# Tuning a minibinder against an IPT/TIG domain protein

The target is an IPT/TIG domain-containing protein from a Deltaproteobacteria bacterium, and the sequence here may be just one domain of it.

Target: MIRAGVSAMLGIASVTLASCTDDGGPRLHAATPASSVAGGMTVLTGTRLCGESGNCATAGGAVRIGLDDAVQANITMYSDTSAEIRIPTVTPVGPTSIVLTVNEKASNTLAFEILPP

Starting 94-residue minibinder: MSEEELRRRFLEILDRYERRADEAARESDDLAIREIRGIIEWFQDVEDDGSIDREHILRLLEYWVRAYRPRIDDPNKRMLYDFLRELRDLLRAA

Backbone model:
């Protein structure tokens, strides 16, 4: 994350490095394993996965796998720091990415690979 | 073992595998290397936050060791497996 502010220029046009935002949204650190067949499982590790409330029973987090034609994975275990997911059987083979969304805030994208059966 | 000693040994493992992963990263940009780094960064973040407990970490490590055992087919995956196994074994002994 690059910070490019010039603090002496707090003047008008100084739109700032706060654009490199911590919006309180979720963050993904790893999928472990980082690959699986469709229908398999992995664990996402991260922070704020259940949102600002931290109440995972009501958070309604959603995990999507894919770039253009994303599919939604089932979350089978869900905490603020980890989420176990089941990869849908329809997920296309090949390199892909994972995003978790909670309270309308999306995580970073996380590299993942869907293996051939 | 005291909690202070456990924390010290845990952090020593993280540091050792971070150095090994950095060294390996010079030769390849590999998902197993990224997994090691991601898990280390995760532990650093959750330790600062105090948001996860030992029993939860141990359950994850038991799952990860089991999941990776049949997947060890190159040196980087072996390094990742050894990393996870060392952490698991430490927490089992504490």
């Amino acid at each position: 994350m690059i910070r490019a502010g010039v603090s002496a220029m707090l003047g008008i046009a100084s739109v700032t490095l706060a654009s490199c935002t911590d919006d309180g949204g979720p963050r993904l650190h790893a999928a472990t394993p980082a690959s699986s067949v469709a229908g398999g499982m992995t664990v996402l590790t991260g922070t704020r996965l259940c949102g600002e409330s931290g109440n995972c029973a009501t958070a309604g987090g959603a995990v999507r796998i894919g770039l253009d034609d994303a599919v939604q994975a089932n979350i089978t275990m869900y905490s603020d720091t980890s989420a176990e997911i089941r990869i849908p059987t329809v997920t296309p083979v090949g390199p892909t990415s994972i995003v978790l969304t909670v309270n309308e805030k999306a995580s970073n994208t996380l590299a993942f690979e869907i293996l051939p059966p | 073992m005291s909690e202070e000693e456990l924390r010290r040994r845990f952090l020593e493992i993280l540091d050792r595998y971070e150095r090994r992963a950095d060294e390996a990263a010079r030769e390849s940009d590999d998902l197993a290397i990224r997994e090691i780094r991601g898990i280390i960064e995760w532990f650093q973040d959750v330790e600062d936050d105090g948001s996860i407990d030992r029993e939860h970490i141990l359950r994850l490590l038991e799952y990860w060791v089991r999941a990776y055992r049949p997947r060890i087919d190159d040196p980087n995956k072996r390094m990742l497996y050894d990393f996870l196994r060392e952490l698991r074994d430490l927490l089992r002994a504490a």

The site spans target strand residues H29, T32, V43, T45, G46 and S82, along with loop residues P33, A34 and T81. The binder meets it mainly with helices 2 and 3.

Every structure and outcome here is computed from models of the complex, not measured. Each candidate adds mutations to the template, the best design so far, and replaces it only by ranking higher. Mutations are always in the binder.

## 1. What do E35F and A67E do?

Computed binding drops sharply. In the template, E35 on helix 2 rests against target P33 and A34 and hydrogen-bonds to the A34 backbone, while binder A67 also meets that proline. Phenylalanine cannot make the side-chain bond, and glutamate brings charge to a nonpolar ring. Either could hurt, but the candidate has no reliable pose to inspect.

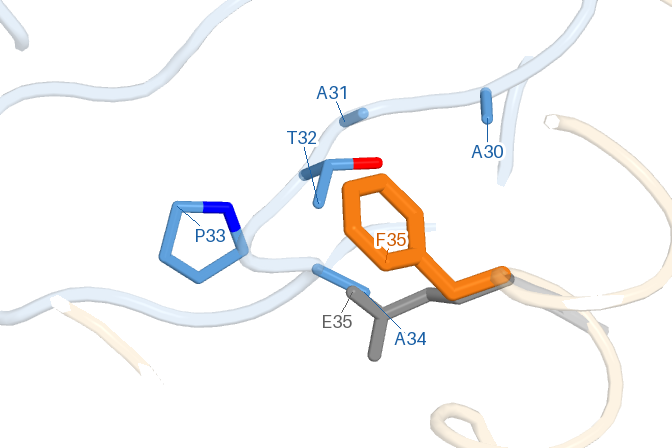
E35F overlaid on the template's pose near target P33 and A34, with the old side chain gray, the new one orange and target residues blue. In every panel, a dashed line is a polar contact in that particular model; the text goes by what most predictions agree on, which may be fewer bonds.

## 2. How do I52L and Y63F fare?

The pair ranks far lower. Loop position 52 only grazes target T81 with either side chain. On helix 3, Y63 contacts target V43, and phenylalanine adds target P33, M41 and T42. Although binder E35 slips off P33, the contacts don't explain so large a fall.

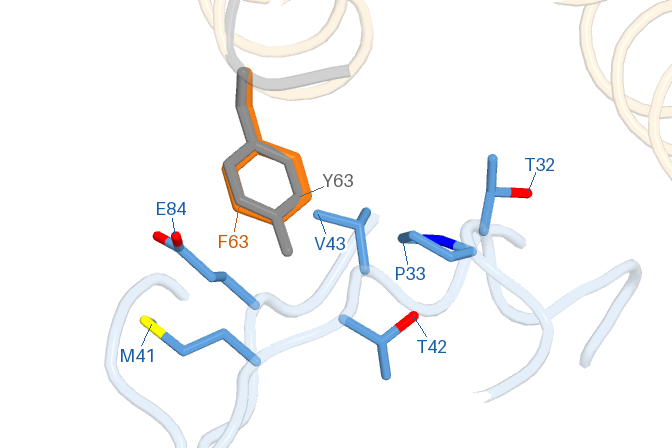
Y63F in the candidate's pose, with target P33, M41, T42 and V43.

## 3. What if Y63F comes with R34Q?

This also ranks far below the template. The binder shifts, position 34 loses its faint contact with target A111, and F63 finds the same neighbors as in candidate 2. Two losses sharing Y63F suggest that the tyrosine hydroxyl matters, though neither isolates it.

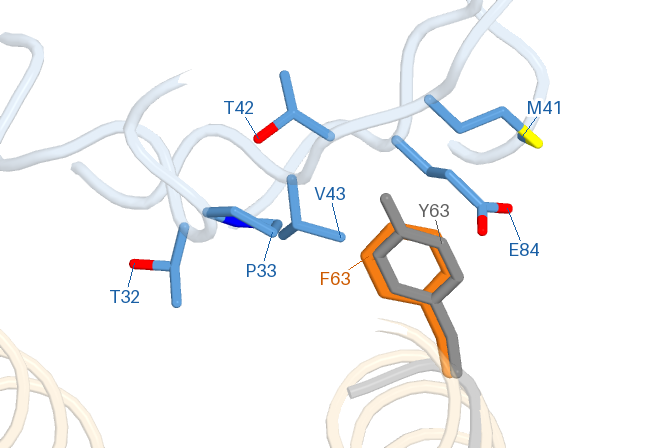
Y63F in the candidate's pose, beside target P33 and M41 through V43.

## 4. Where do R34K and G38Y lead?

Computed binding goes down steeply, and no dependable pose emerges. The template's R34 just reaches target A111, while its G38 lies close to target H29 and A30. Lysine keeps the charge, so the likelier problem is a bulky tyrosine where helix 2 approaches the target strand.

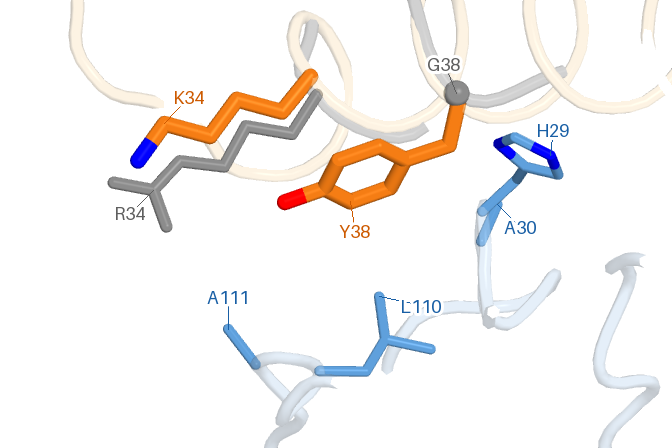
G38Y and R34K overlaid on the template's pose near target H29, A30 and A111.

## 5. What happens with L31V and W64L?

The candidate ranks much lower. In the template, L31 touches target A34, and W64 covers target T32 and T45 while hydrogen-bonding to the T32 backbone. Both replacements are smaller, and leucine's side chain cannot donate that bond. They may underfill the interface, though the new placement is uncertain.

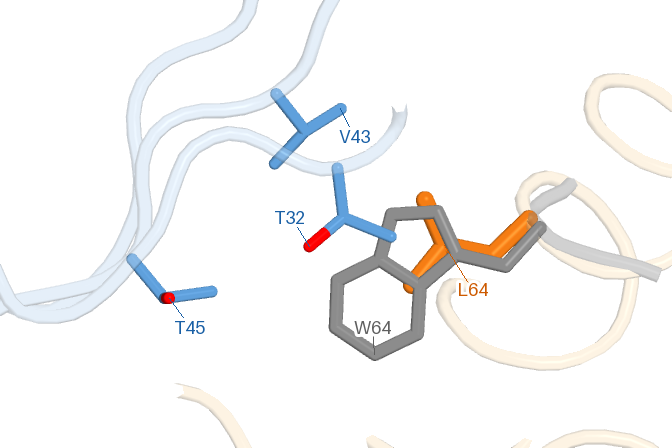
W64L overlaid on the template's pose beside target T32, V43 and T45.

## 6. How about E35I with R71K?

Computed binding falls a long way. Both original residues lean on target P33, and isoleucine cannot reproduce the glutamate's hydrogen bond to target A34. A weaker hold on this loop is plausible, but there is no trustworthy pose to confirm it.

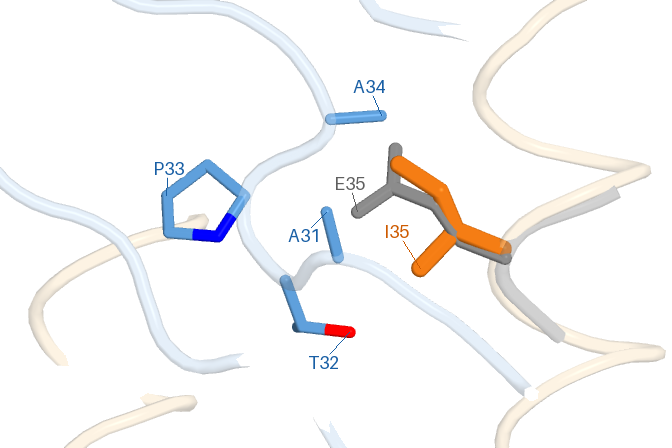
E35I overlaid on the template's pose along target A31 through A34.

## 7. What comes of R34F and W42T?

They rank far lower, with no settled pose. W42 on helix 2 normally lies across target H29, T45, G46 and T81, with hydrogen bonding to the backbones of the last two. Threonine cannot span that patch, making W42T a likelier cause than the mutation at peripheral position 34.

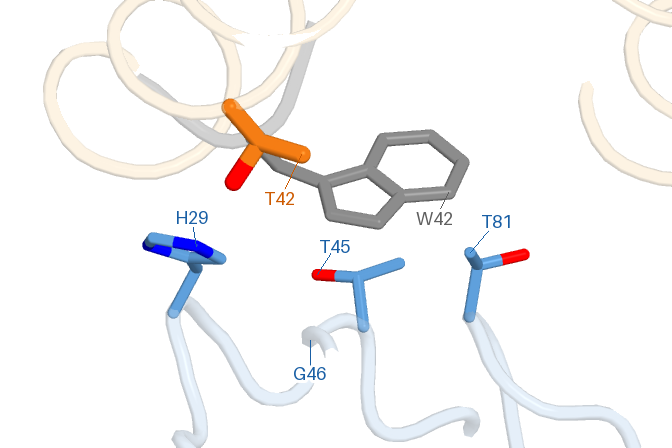
W42T overlaid on the template's pose among target H29, T45, G46 and T81.

## 8. Do E35A and I39V change the ranking?

Yes, the design ranks lower. A35 gives up the hydrogen bond to target A34, and V39 only skims target T32, where isoleucine sat against it. Binder L31 moves from target A34 to F112 and E113, and binder R71 leaves target P33. Shortening two side chains a turn apart may loosen helix 2's fit.

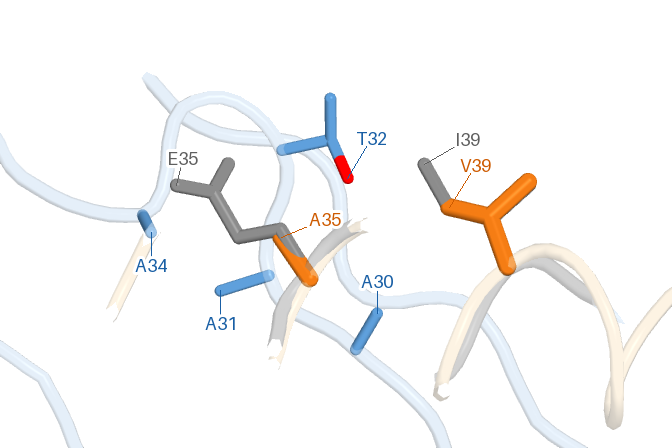
E35A and I39V in the candidate's pose, with target A30, T32 and A34.

## 9. What do E41R and Y63L bring?

A large drop in computed binding. Position 63 trades target V43 for E84, and position 41 loses its light contact with target R27 and H29, perhaps because the two arginines repel. Helix 3 gains contacts with target M77, but binder W42 and D45 both let go of target H29.

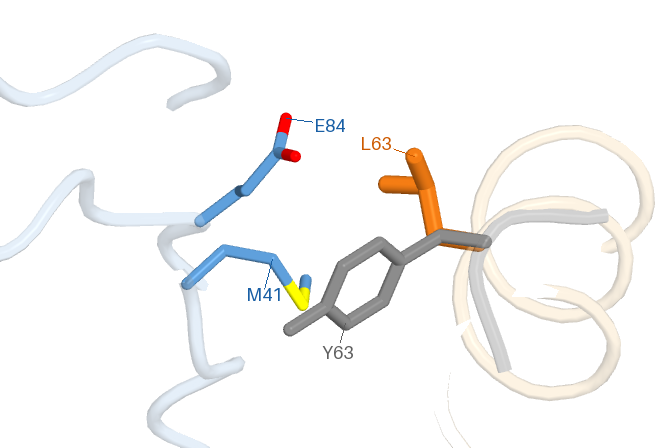
Y63L in the candidate's pose, with target M41 and E84.

## 10. How does W42N do alongside W64L?

The combination ranks far lower and cannot be placed reliably. Both tryptophans offer broad rings to the target's threonines and hydrogen bonds to its backbone. Asparagine can hydrogen-bond and leucine is hydrophobic, but both probably lack the reach to stand in.

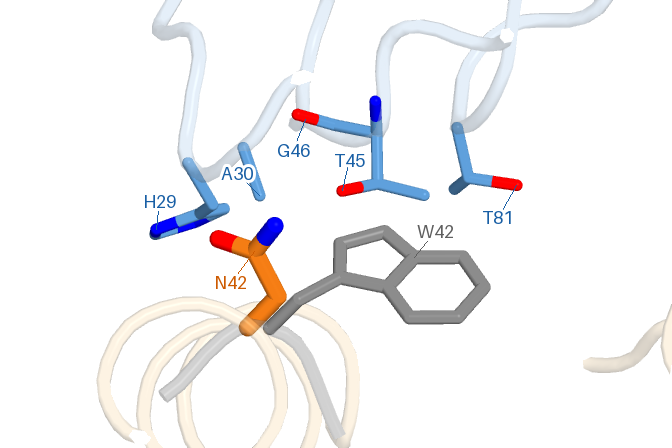
W42N overlaid on the template's pose near target H29, T45, G46 and T81.

## 11. And I52L with W64V?

Computed binding goes down heavily. V64 contacts target T32 and V43 but loses T45 and the backbone hydrogen bond, while L52 makes no lasting contact. The binder shifts, and a new salt bridge from its E41 to target R27 apparently cannot compensate.

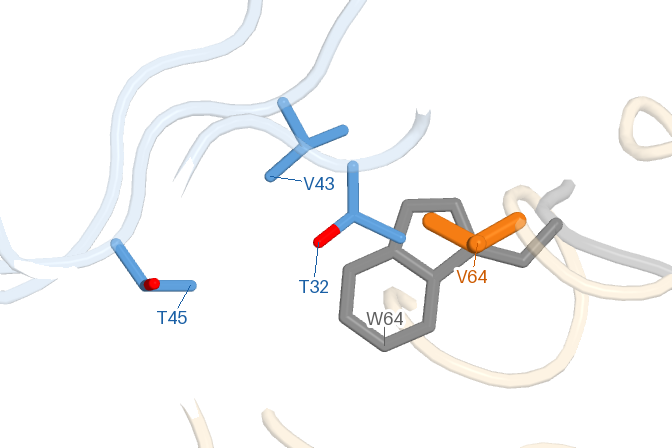
W64V beside target T32, V43 and T45.

## 12. What happens with S51K and W64F?

Computed binding goes up, and both mutations enter the template. Where S51 only brushed target T81, lysine rests against it and forms a salt bridge with target D80. F64 loses tryptophan's hydrogen bond but covers target T32, V43 and T45, suggesting that an aromatic ring matters more here than the bond.

The gain comes despite binder E35 and A67 leaving target P33, and binder I39 leaving target T32. Neither mutation is tested alone, so the credit belongs to the pair.

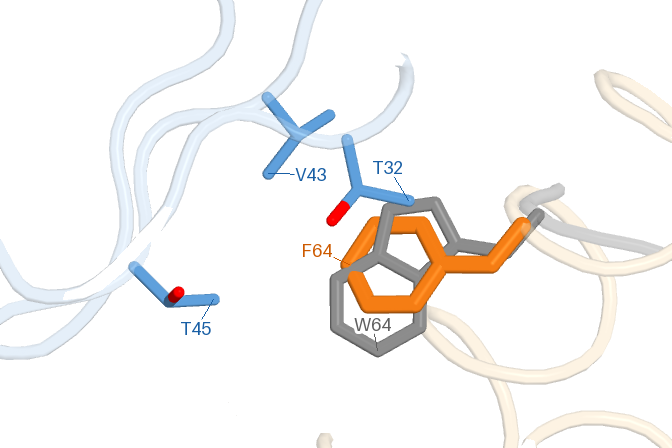
W64F beside target T32, V43 and T45.

## 13. How do E35K and D49P compare?

They rank far below the new template, without a reliable pose. Lysine reverses the charge of the residue that hydrogen-bonds to target A34. D49 scarcely reaches target T47, but proline could distort that end of helix 2, near the loop carrying binder K51.

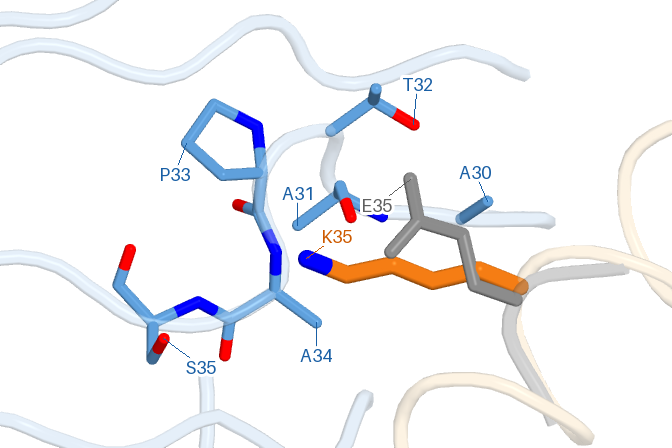
E35K overlaid on the template's pose along target A30 through S35.

## 14. What about G38T and F64V?

Computed binding plunges, and the binder's placement becomes doubtful. Threonine adds a branched side chain close to target H29 and A30, while valine removes the ring covering target T32, V43 and T45. Crowding at one position and a gap at the other would both fit earlier results.

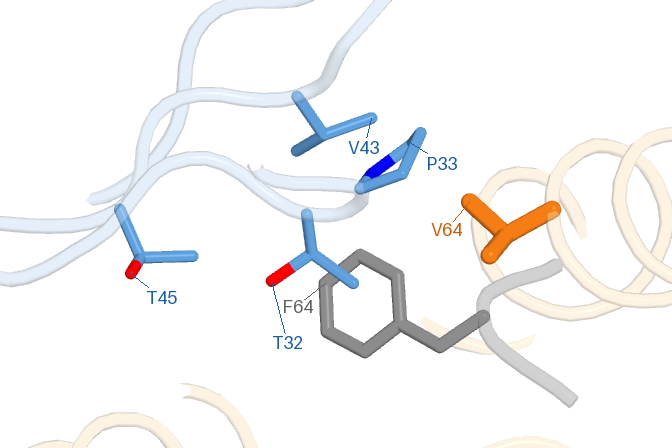
F64V with target T32, P33, V43 and T45.

## 15. Where do L31F and Y68H rank?

Lower than the template. F31 keeps leucine's contacts with target A34 and A111 and adds F112 and E113. On helix 3, H68 still meets target T32 and P33 but lacks tyrosine's hydrogen bond to the A34 backbone. That loss may outweigh the extra packing.

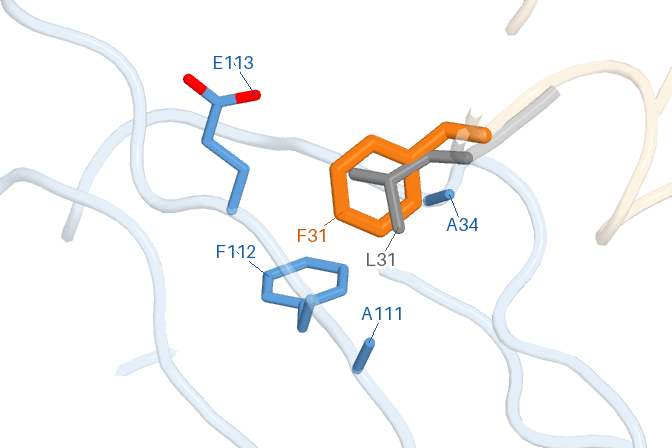
L31F with target A34, A111, F112 and E113.

## 16. What follows from G38S and L60N?

Computed binding goes far down, leaving no convincing pose. The template's L60 sits against target S82, and asparagine makes that part of helix 3 more polar. Serine is the third replacement for G38 to accompany a large loss, hinting at tight space, though each comes with a second mutation.

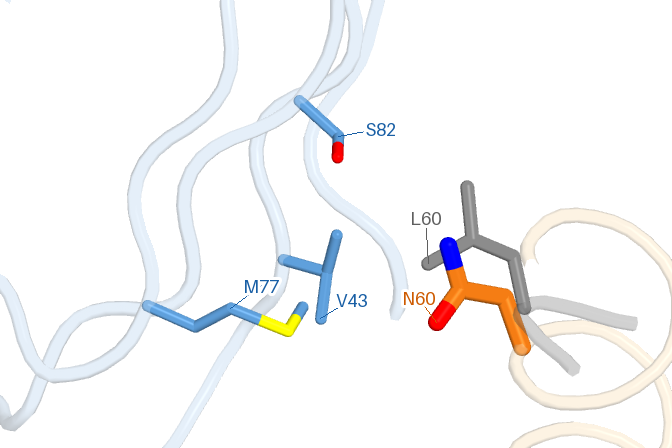
L60N overlaid on the template's pose near target V43, M77 and S82.

## 17. What does E35A do with L84F?

The pair ranks higher and is carried forward. On helix 4, F84 settles against target T32, which leucine hardly reached. A35 surrenders its packing and hydrogen bond with target A34, while binder L31 gains target F112 and binder I39 gains target A30 and T45. The larger ring may improve the fit around T32. Since E35A ranks lower alongside I39V on the earlier template, it cannot be called helpful by itself.

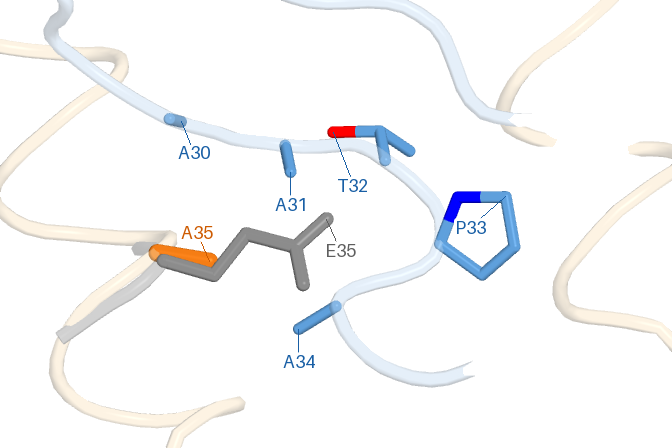
E35A along target A30 through A34.

## What this target wants

Candidate 17 is the best design overall. It carries E35A, S51K, W64F and L84F, has a confidently predicted interface, and ranks far higher than the start.

Final sequence: MSEEELRRRFLEILDRYERRADEAARESDDLAIRAIRGIIEWFQDVEDDGKIDREHILRLLEYFVRAYRPRIDDPNKRMLYDFFRELRDLLRAA

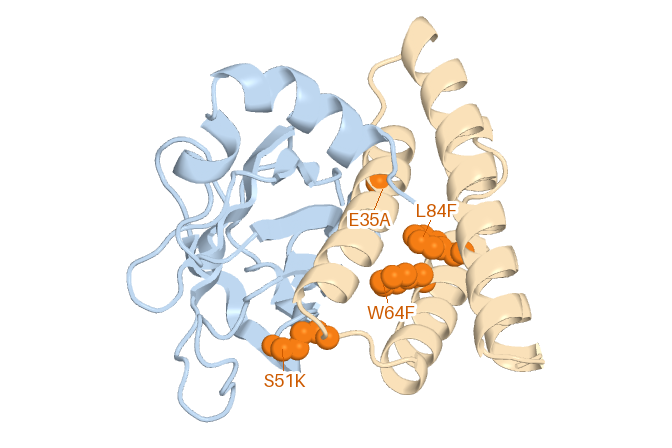
The final complex, with the target pale blue, the binder pale orange and the side chains changed from the start as orange spheres.

The predictions favor aromatic side chains over the target's threonine-rich face. Binder W42 spans target H29, T45, G46 and T81, F64 and F84 meet target T32, Y63 covers target V43, and Y68 hydrogen-bonds to the backbone of target A34. The binder's hydrophobic L31, I39 and L60 fill in around them.

At the edges, the favored design pairs opposite charges: binder K51 with target D80, binder D49 with target R48, and binder D15 with target R3. Its D45 and H56 add hydrogen bonds to target H29 and S82, respectively.

Because every mutation comes in a pair, rules for single positions remain inferences. Still, the predictions argue against shrinking W42, putting a nonaromatic residue at 64, replacing G38 or L60, or giving up either interface tyrosine. At binder position 35, they allow glutamate or, in the right company, alanine, while candidates with phenylalanine, isoleucine or lysine there all rank far lower.